Ranked variants of a minibinder against soluble inorganic pyrophosphatase

The target was a soluble inorganic pyrophosphatase from vascular plants (Tracheophyta).

Target sequence: MSSLTDAPAKSSGSSHPHPPLNERILSSLSRRSVAAHPWHDLEIGPGAPTIFNCVVEIGKGSKVKYELDKKTGLIKVDRVLYSSVVYPHNYGFIPRTLCEDNDPMDVLVIMQEPILPGCFLRAKAIGLMPMIDQGERDDKIIAVCADDPEYRHYTDIKELPPHRLAEIRRFFEDYKKNENKEVAVEDFLPATEAYKAIQYSMDLYATYIVESLRR

Starting binder sequence: MSAAELREYALALGRHHTYRLAERRRRSVEEGDPELASPETLAAVTREYEDNMRIIRERLEELRRQ

In silico complex, binder last:
């Protein structure tokens, strides 16, 4: 029975169907033990949008593209990349955020060490990487690990040497090349634009939480 | 969901509503389409915001009675 929907009340906005947030939110309101869903159950942190918790999906140096399974909250294998390149930094998502593509906000975390998929860390936003992936906007937050003594002093992407940014750009433009998929990376933007993007994604997530409360 | 979380979501809805109104006015001018910011359109956006705020207030009242 695919004809019935629990979609939010009609509005001028998007009506994209996705798994109802209310199932995971209702479980988080319960005091019974259930499996944690890192997208919904992990707080973003009191320092957001400047410093925030994020969940690592893909460790620095990985050829395996892991991703959040939105239904279960587990980190699953999506695929092994065809190219000879590896993820240049730890990569994941920011909990309790929502983007226009109905996924949580993505973040690339610059730090010394690879992080295992499923772990979370404190990140500090330093910039925004605007990106078009196969015709859809898919912007990434560029961050440093707030607890990494080598990187925690950075405040803005302009403090990185230009070749580091060029390496990040080249990775995202190229990693799908052998899959015949197109990615375009625009000019990097400063930390203030990242704060705005994170704040907007937190606010958009709030609209979905409130819609789920109508039921 | 705690009362503190509901109050945070209320603030988020307010910011989002302010953004939506500003964006419609900006686009109306830049795209030359006055219907994007017509009184009817802005009223509909505002009704959506007011409905969401009503839901939050109802949940906060439910928590207060517990």
């Amino acid at each position: 029975m695919s004809s019935l929907t629990d979609a939010p009340a009609k509005s001028s906005g998007s009506s994209h169907p996705h798994p109802p947030l209310n199932e995971r939110i209702l479980s988080s309101l319960s005091r019974r033990s259930v499996a944690a869903h890192p997208w919904h159950d992990l707080e973003i942190g009191p320092g957001a949008p400047t410093i925030f918790n994020c969940v690592v999906e893909i460790g620095k140096g990985s050829k395996v593209k892991y991703e959040l399974d939105k239904k279960t909250g587990l980190i699953k294998v999506d695929r092994v990349l065809y190219s000879s390149v590896v993820y240049p930094h730890n990569y994941g998502f920011i909990p309790r955020t929502l983007c226009e593509d109905n996924d949580p906000m993505d973040v690339l975390v610059i730090m010394q060490e690879p992080i295992l998929p499923g772990c979370f860390l404190r990140a500090k936003a330093i910039g925004l990487m605007p990106m078009i992936d196969q015709g859809e906007r898919d912007d990434k937050i560029i961050a440093v690990c707030a607890d990494d003594p080598e990187y925690r002093h950075y405040t803005d992407i302009k403090e990185l040497p230009p070749h580091r940014l060029a390496e990040i750009r080249r990775f995202f433009e190229d990693y799908k090349k052998n899959e015949n998929k197109e990615v375009a990376v625009e000019d990097f933007l400063p930390a203030t634009e990242a704060y705005k993007a994170i704040q907007y994604s937190m606010d958009l997530y709030a609209t979905y939480i409130v819609e789920s409360l109508r039921r | 969901m705690s009362a503190a979380e509901l109050r945070e979501y209320a603030l988020a809805l307010g910011r989002h509503h302010t953004y939506r109104l500003a964006e419609r006015r900006r686009r109306s001018v830049e795209e030359g389409d006055p219907e994007l910011a017509s009184p009817e359109t802005l009223a509909a956006v505002t009704r959506e915001y007011e409905d969401n705020m009503r839901i939050i207030r109802e949940r906060l009242e439910e928590l207060r009675r517990q």

All structures described here, and all gains, losses and neutral effects, were computed rather than measured.

Trial 1 made the swaps R15V+R59F, one in each binder helix, and ranked far lower than the starting design, which served as the baseline. Binder R15 had formed a salt bridge with target D203, while binder R59 had rested against target L213 and hydrogen-bonded to its backbone. Valine and phenylalanine side chains can supply neither polar interaction, which may be why the variant could not be placed reliably on the target.

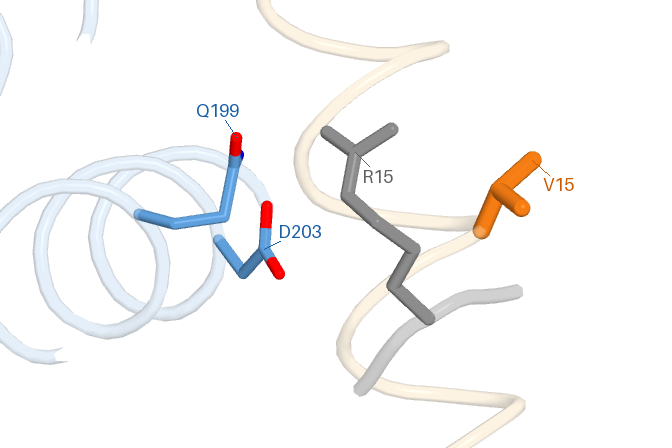
R15V is shown near target Q199 and D203 with the variant laid onto the earlier design's pose, the old side chain in gray, the new one in orange and target residues in blue. Throughout, dashed lines are the polar contacts of just the one model drawn; the text goes by what most predictions agree on, which may be fewer bonds.

Trial 2 tested L13A in the first helix, and computed binding went down. The leucine had lain against target T207 and V210, and without it the binder's position became uncertain. Alanine was probably too short to cover this largely nonpolar patch.

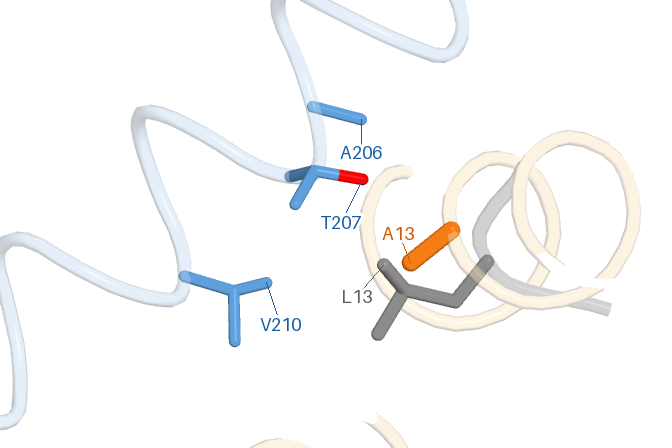
L13A is shown with target A206, T207 and V210.

Trial 3, R15Q+Y19F in the first helix, was expected to give a much weaker binder. Glutamine removed the charge that had paired with target D203, and phenylalanine removed the hydroxyl from a ring that had met target Y200. No dependable model of the complex emerged. The lost charge was a plausible cause shared with trial 1, although neither trial isolated it.

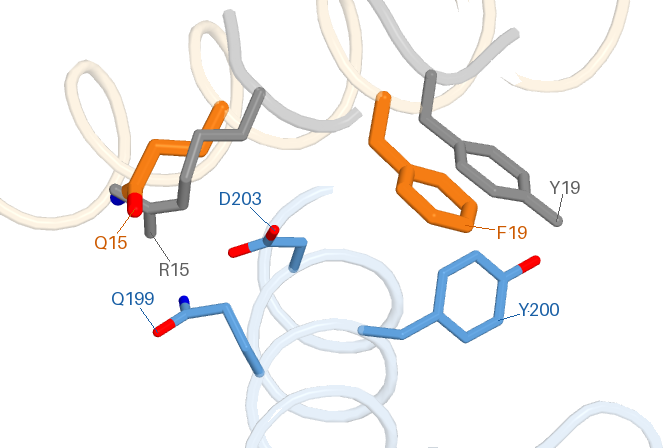
R15Q+Y19F is shown with target Q199, Y200 and D203.

In trial 4, Y9W in the first helix was predicted to destabilize the complex. The tyrosine had sat against target A206 and I209. The larger indole may have fitted that surface poorly, but the variant's placement was too uncertain to show how.

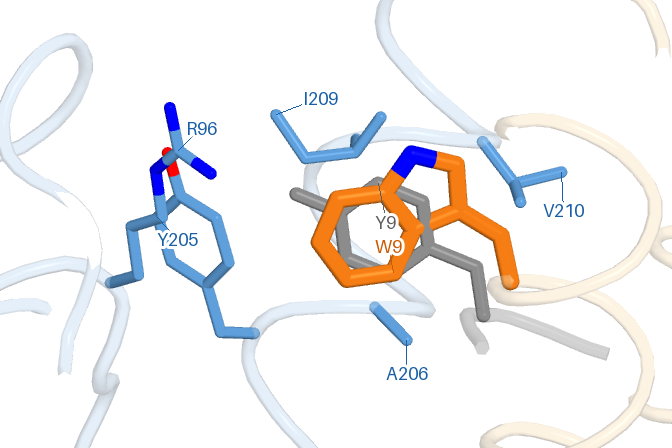
Y9W is shown with target R96, Y205, A206, I209 and V210.

Trial 5 combined R15V+E48P+R59Y and ranked far worse. It again removed the arginines that had held target D203 and the L213 backbone, and again no reliable arrangement was found. Binder E48 had made no lasting target contact, but proline lacks the backbone hydrogen needed for helical bonding and may also have disturbed the second helix.

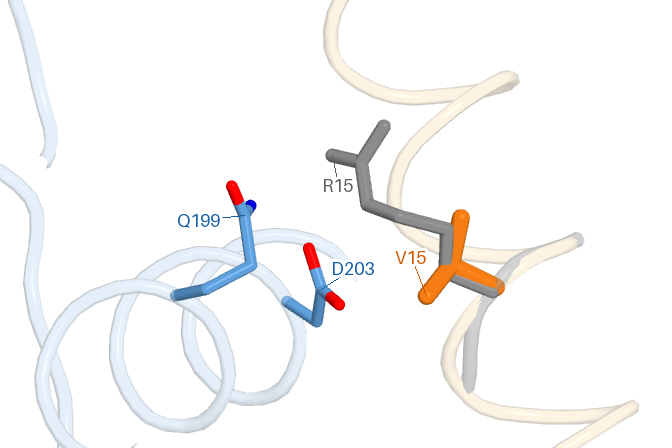
R15V is shown near target Q199 and D203, with the variant overlaid on the earlier design's pose.

Trial 6 introduced Y19H in the first helix, and computed binding went up. Histidine lay against target Y200 as tyrosine had, while a salt bridge between binder E5 and target R96 disappeared. A smaller polar ring may have suited the site, although the contacts did not explain the gain. This variant became the baseline.

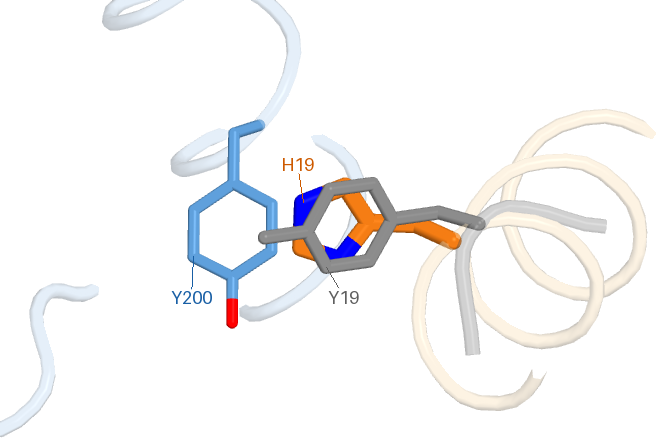
Y19H is shown with target Y200.

With Y9Q, trial 7 ranked far lower than the new baseline. Glutamine still reached target A206 and I209 but not V210, which tyrosine had also touched in this background. Binder M1 lost contact with target L213, as did binder H16 with target T207. A flexible amide was probably a poor substitute for a broad ring on this nonpolar surface.

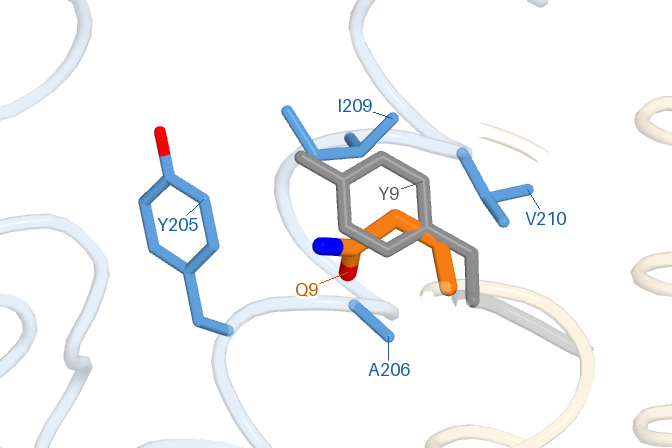
Y9Q is shown with target Y205, A206, I209 and V210.

Trial 8 placed E48R in the second helix, and the result was expected to be a weaker binder. The glutamate had had no consistent partner on the target, whereas arginine formed a salt bridge with target E211. The contacts did not account for the drop, and a new charge pair alone was evidently no guarantee of a better ranking.

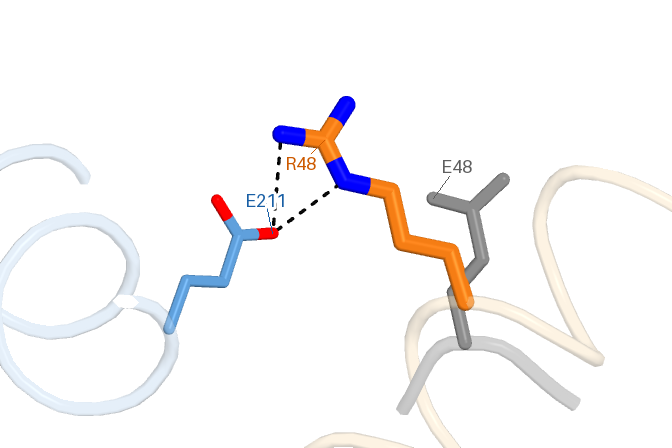
E48R is shown with target E211.

Trial 9 made R15K+H16F+D51E, and computed binding went down sharply. In the baseline, binder R15 had paired with target D203, binder H16 had rested on target Y200 and T207, and binder D51 had only grazed target R214. The variant had no trustworthy placement. Both charges were conserved, so lysine's different geometry or phenylalanine's bulk may have mattered, but the swaps could not be separated.

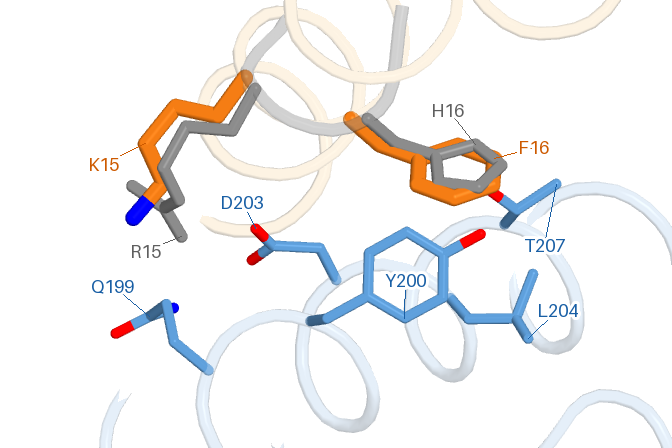
H16F and R15K are shown with target Q199, Y200, D203, L204 and T207.

In trial 10, N52A+I56V in the second helix was predicted to destabilize the complex greatly. Binder N52 had leaned on target V210 and hydrogen-bonded to target R214, while alanine lost that bond and only brushed V210. Valine at position 56 kept its contact with target V210, but binder Y9 no longer reached it. Shortening both side chains probably left that residue less well covered, besides removing a polar link.

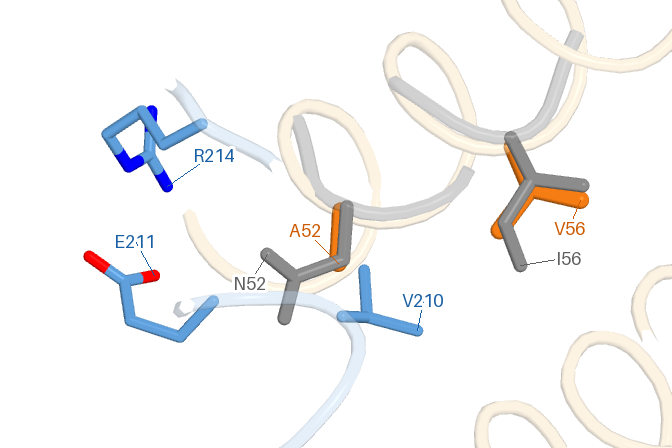
N52A+I56V is shown with target V210, E211 and R214.

Trial 11, T46D+N52D in the second helix, ranked higher. Aspartate at position 52 stayed against target V210 and turned the hydrogen bond with target R214 into a salt bridge. Adding a complementary charge with little change in shape was the likelier source of the gain, since position 46 had no persistent target contact before or after, but neither swap was tested alone. Binder M1 shifted from target L213 to I209, and binder Y9 lost target V210. Both swaps joined Y19H in the baseline.

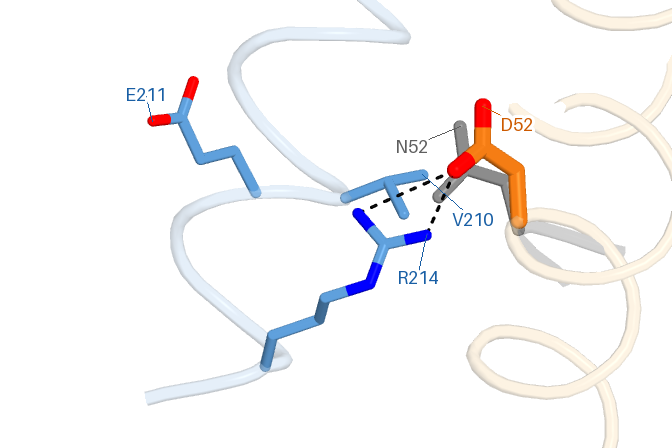
N52D is shown with target V210, E211 and R214.

Trial 12 paired L13M+D51W and ranked far worse. Methionine kept the leucine's contacts with target T207 and V210 but lost A206. Binder D51, which in this baseline formed a salt bridge with target R214, became a tryptophan that scarcely met it. Contacts from binder M1 to target I209 and binder I55 to target V210 also vanished. Looser packing and the missing charge pair could each have contributed.

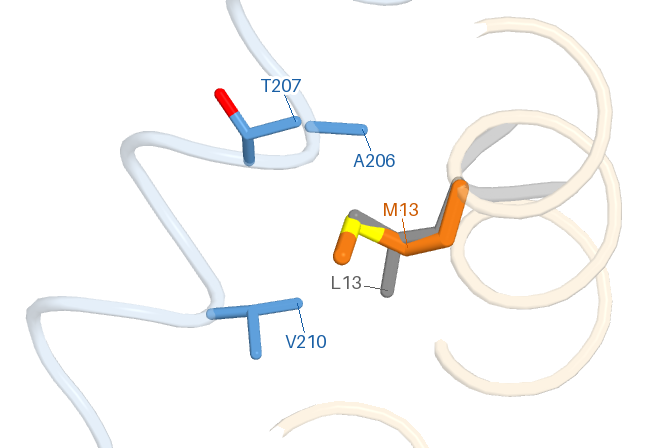
L13M is shown with target A206, T207 and V210.

For A12H in the first helix, trial 13 showed computed binding going down steeply. Alanine had sat against target D203. Histidine kept that contact, added a hydrogen bond to it and reached target M202, so the contacts alone did not explain the loss. One possibility is that this position lay too close to the target helix to hold a ring without strain.

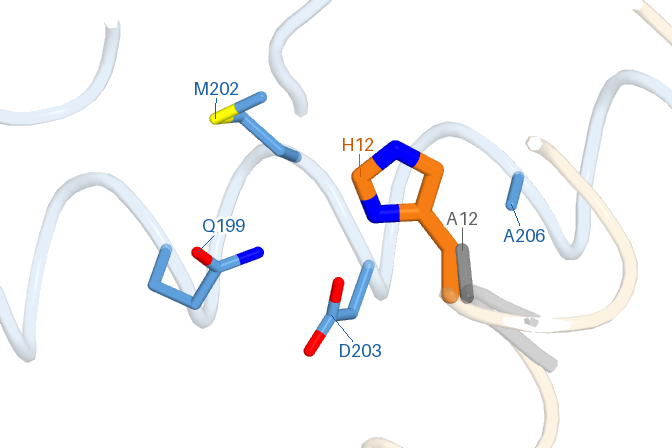
A12H is shown with target Q199, M202, D203 and A206.

Trial 14 tested Y9F+R59K, which was expected to give a weaker binder. Phenylalanine retained target A206 and I209 and added Y205, and binder H16 gained contact with target D203. Lysine still lay along target L213 but lacked arginine's hydrogen bond to its backbone. That missing bond was a plausible cost, though loss of the tyrosine hydroxyl could not be excluded.

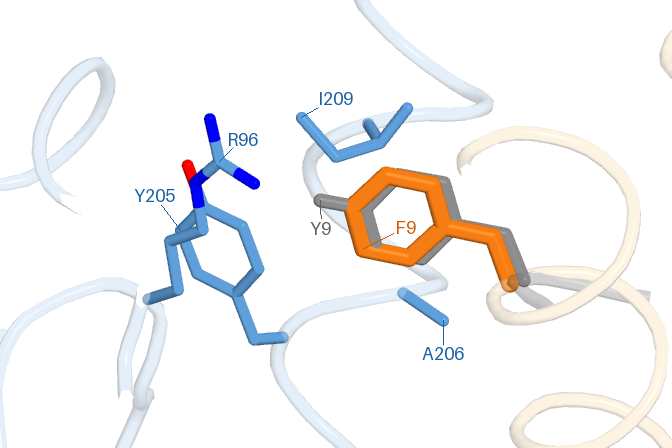
Y9F is shown with target R96, Y205, A206 and I209.

Trial 15 combined S2D+Y9L+R59K and ranked lower. Binder position 2, in a loop, had no regular target partner either way. Leucine at position 9 covered target A206, I209 and V210, but binder I55 and I56 both lost V210, and binder M1 lost I209. Lysine again made no bond to the target L213 backbone, which added to the suspicion about R59K without isolating it.

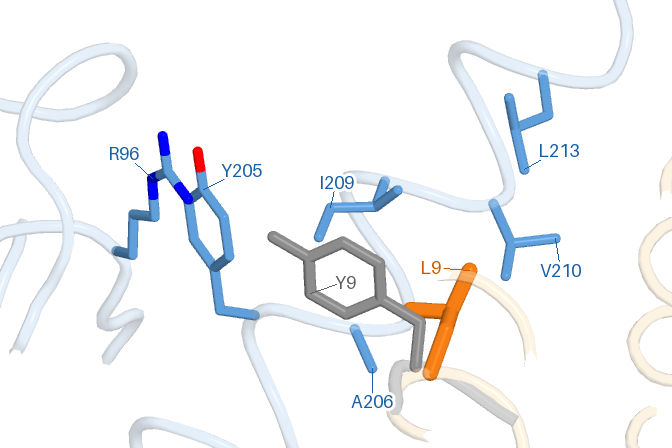
Y9L is shown with target R96, Y205, A206, I209, V210 and L213.

In trial 16, H16V+E48R+D52N was predicted to stabilize the complex. Binder H16 had touched target Y200 and L204, and valine reached D203 and T207 as well, suggesting that a compact nonpolar side chain nestled better between these helical turns. Binder R48 formed a salt bridge with target E211. The restored N52 kept target V210 and gave up the salt bridge to R214, instead lying against E211 and hydrogen-bonding to it.

Elsewhere, binder R20 gained a salt bridge with E100 in a target loop. Binder Y9 regained target V210, binder M1 returned from target I209 to L213, and binder L13 lost target A206. Since E48R alone had ranked lower and D52N reversed part of an earlier gain, H16V was a likely contributor, but the swaps may have depended on each other. All three entered the baseline.

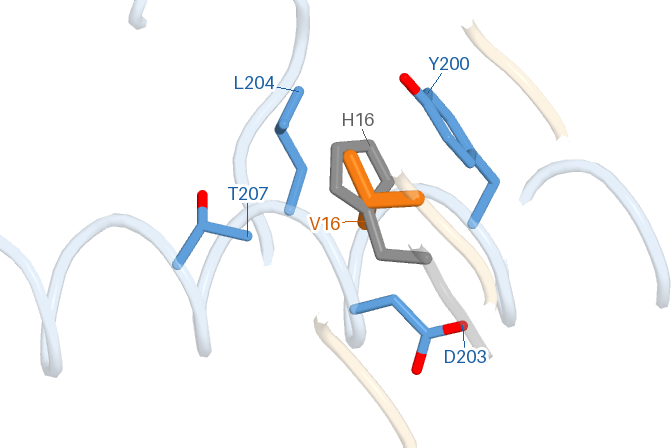
H16V is shown with target Y200, D203, L204 and T207.

Trial 17 made D51A in the second helix, and computed binding was essentially unchanged. In this baseline the aspartate no longer had a stable target contact, and alanine only skimmed target R214, so there was apparently little to lose or gain. The swap was not carried forward.

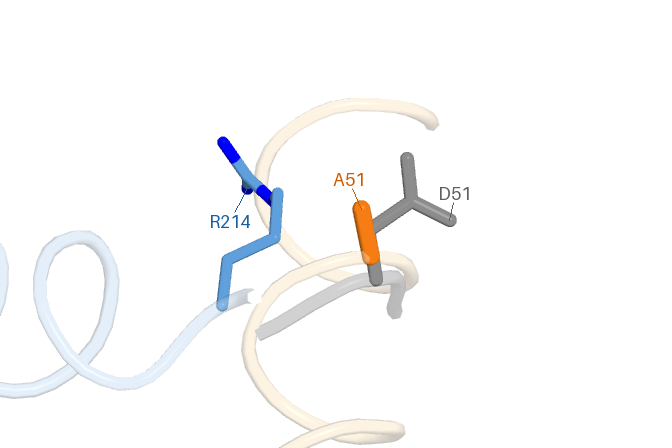
D51A is shown with target R214.

The best design overall was that of trial 16, which ranked far higher than the start. It carried H16V+Y19H+T46D+E48R, with position 52 back at its original asparagine.

Final binder sequence: MSAAELREYALALGRVHTHRLAERRRRSVEEGDPELASPETLAAVDRRYEDNMRIIRERLEELRRQ

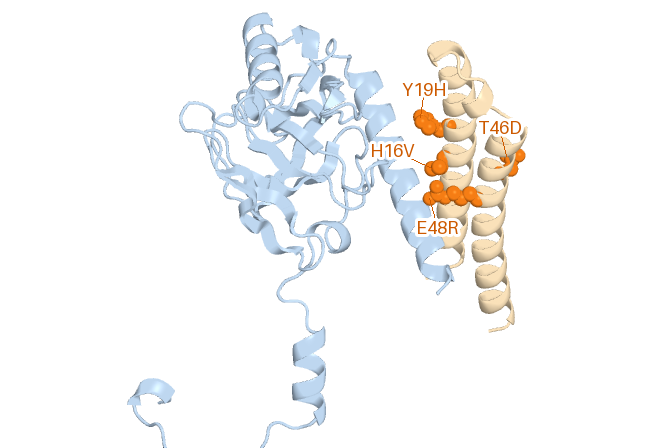
The whole final complex is shown with the target in pale blue, the binder in pale orange and the side chains that differ from the start as orange spheres.

Taken together, the predictions favored a binder that covered the target helix from Y200 to R214 with closely fitting side chains flanked by polar links. On the binder's first helix, they favored tyrosine at position 9 against target I209 and V210, a small alanine at 12 beside target D203, and leucine at 13 over target T207 and V210. Histidine was preferred to tyrosine at 19, against target Y200. Arginine at 15, paired with target D203, and a compact valine at 16 were also favored, though only on evidence from combined swaps.

On the binder's second helix, the predictions favored keeping I55 and I56 around target V210, asparagine or aspartate at 52 to bond with target E211 or R214, and arginine at 59 to reach the target L213 backbone. Arginine at 48 was favored only in combination, and D51 was dispensable in the final background. The predictions argued against a bulky ring at 12, a shortened side chain at 13, glutamine or tryptophan at 9, and trimming 52 and 56 together. Every variant that replaced binder R15 or R59 ranked lower, and extra modelled contacts did not by themselves make a better design.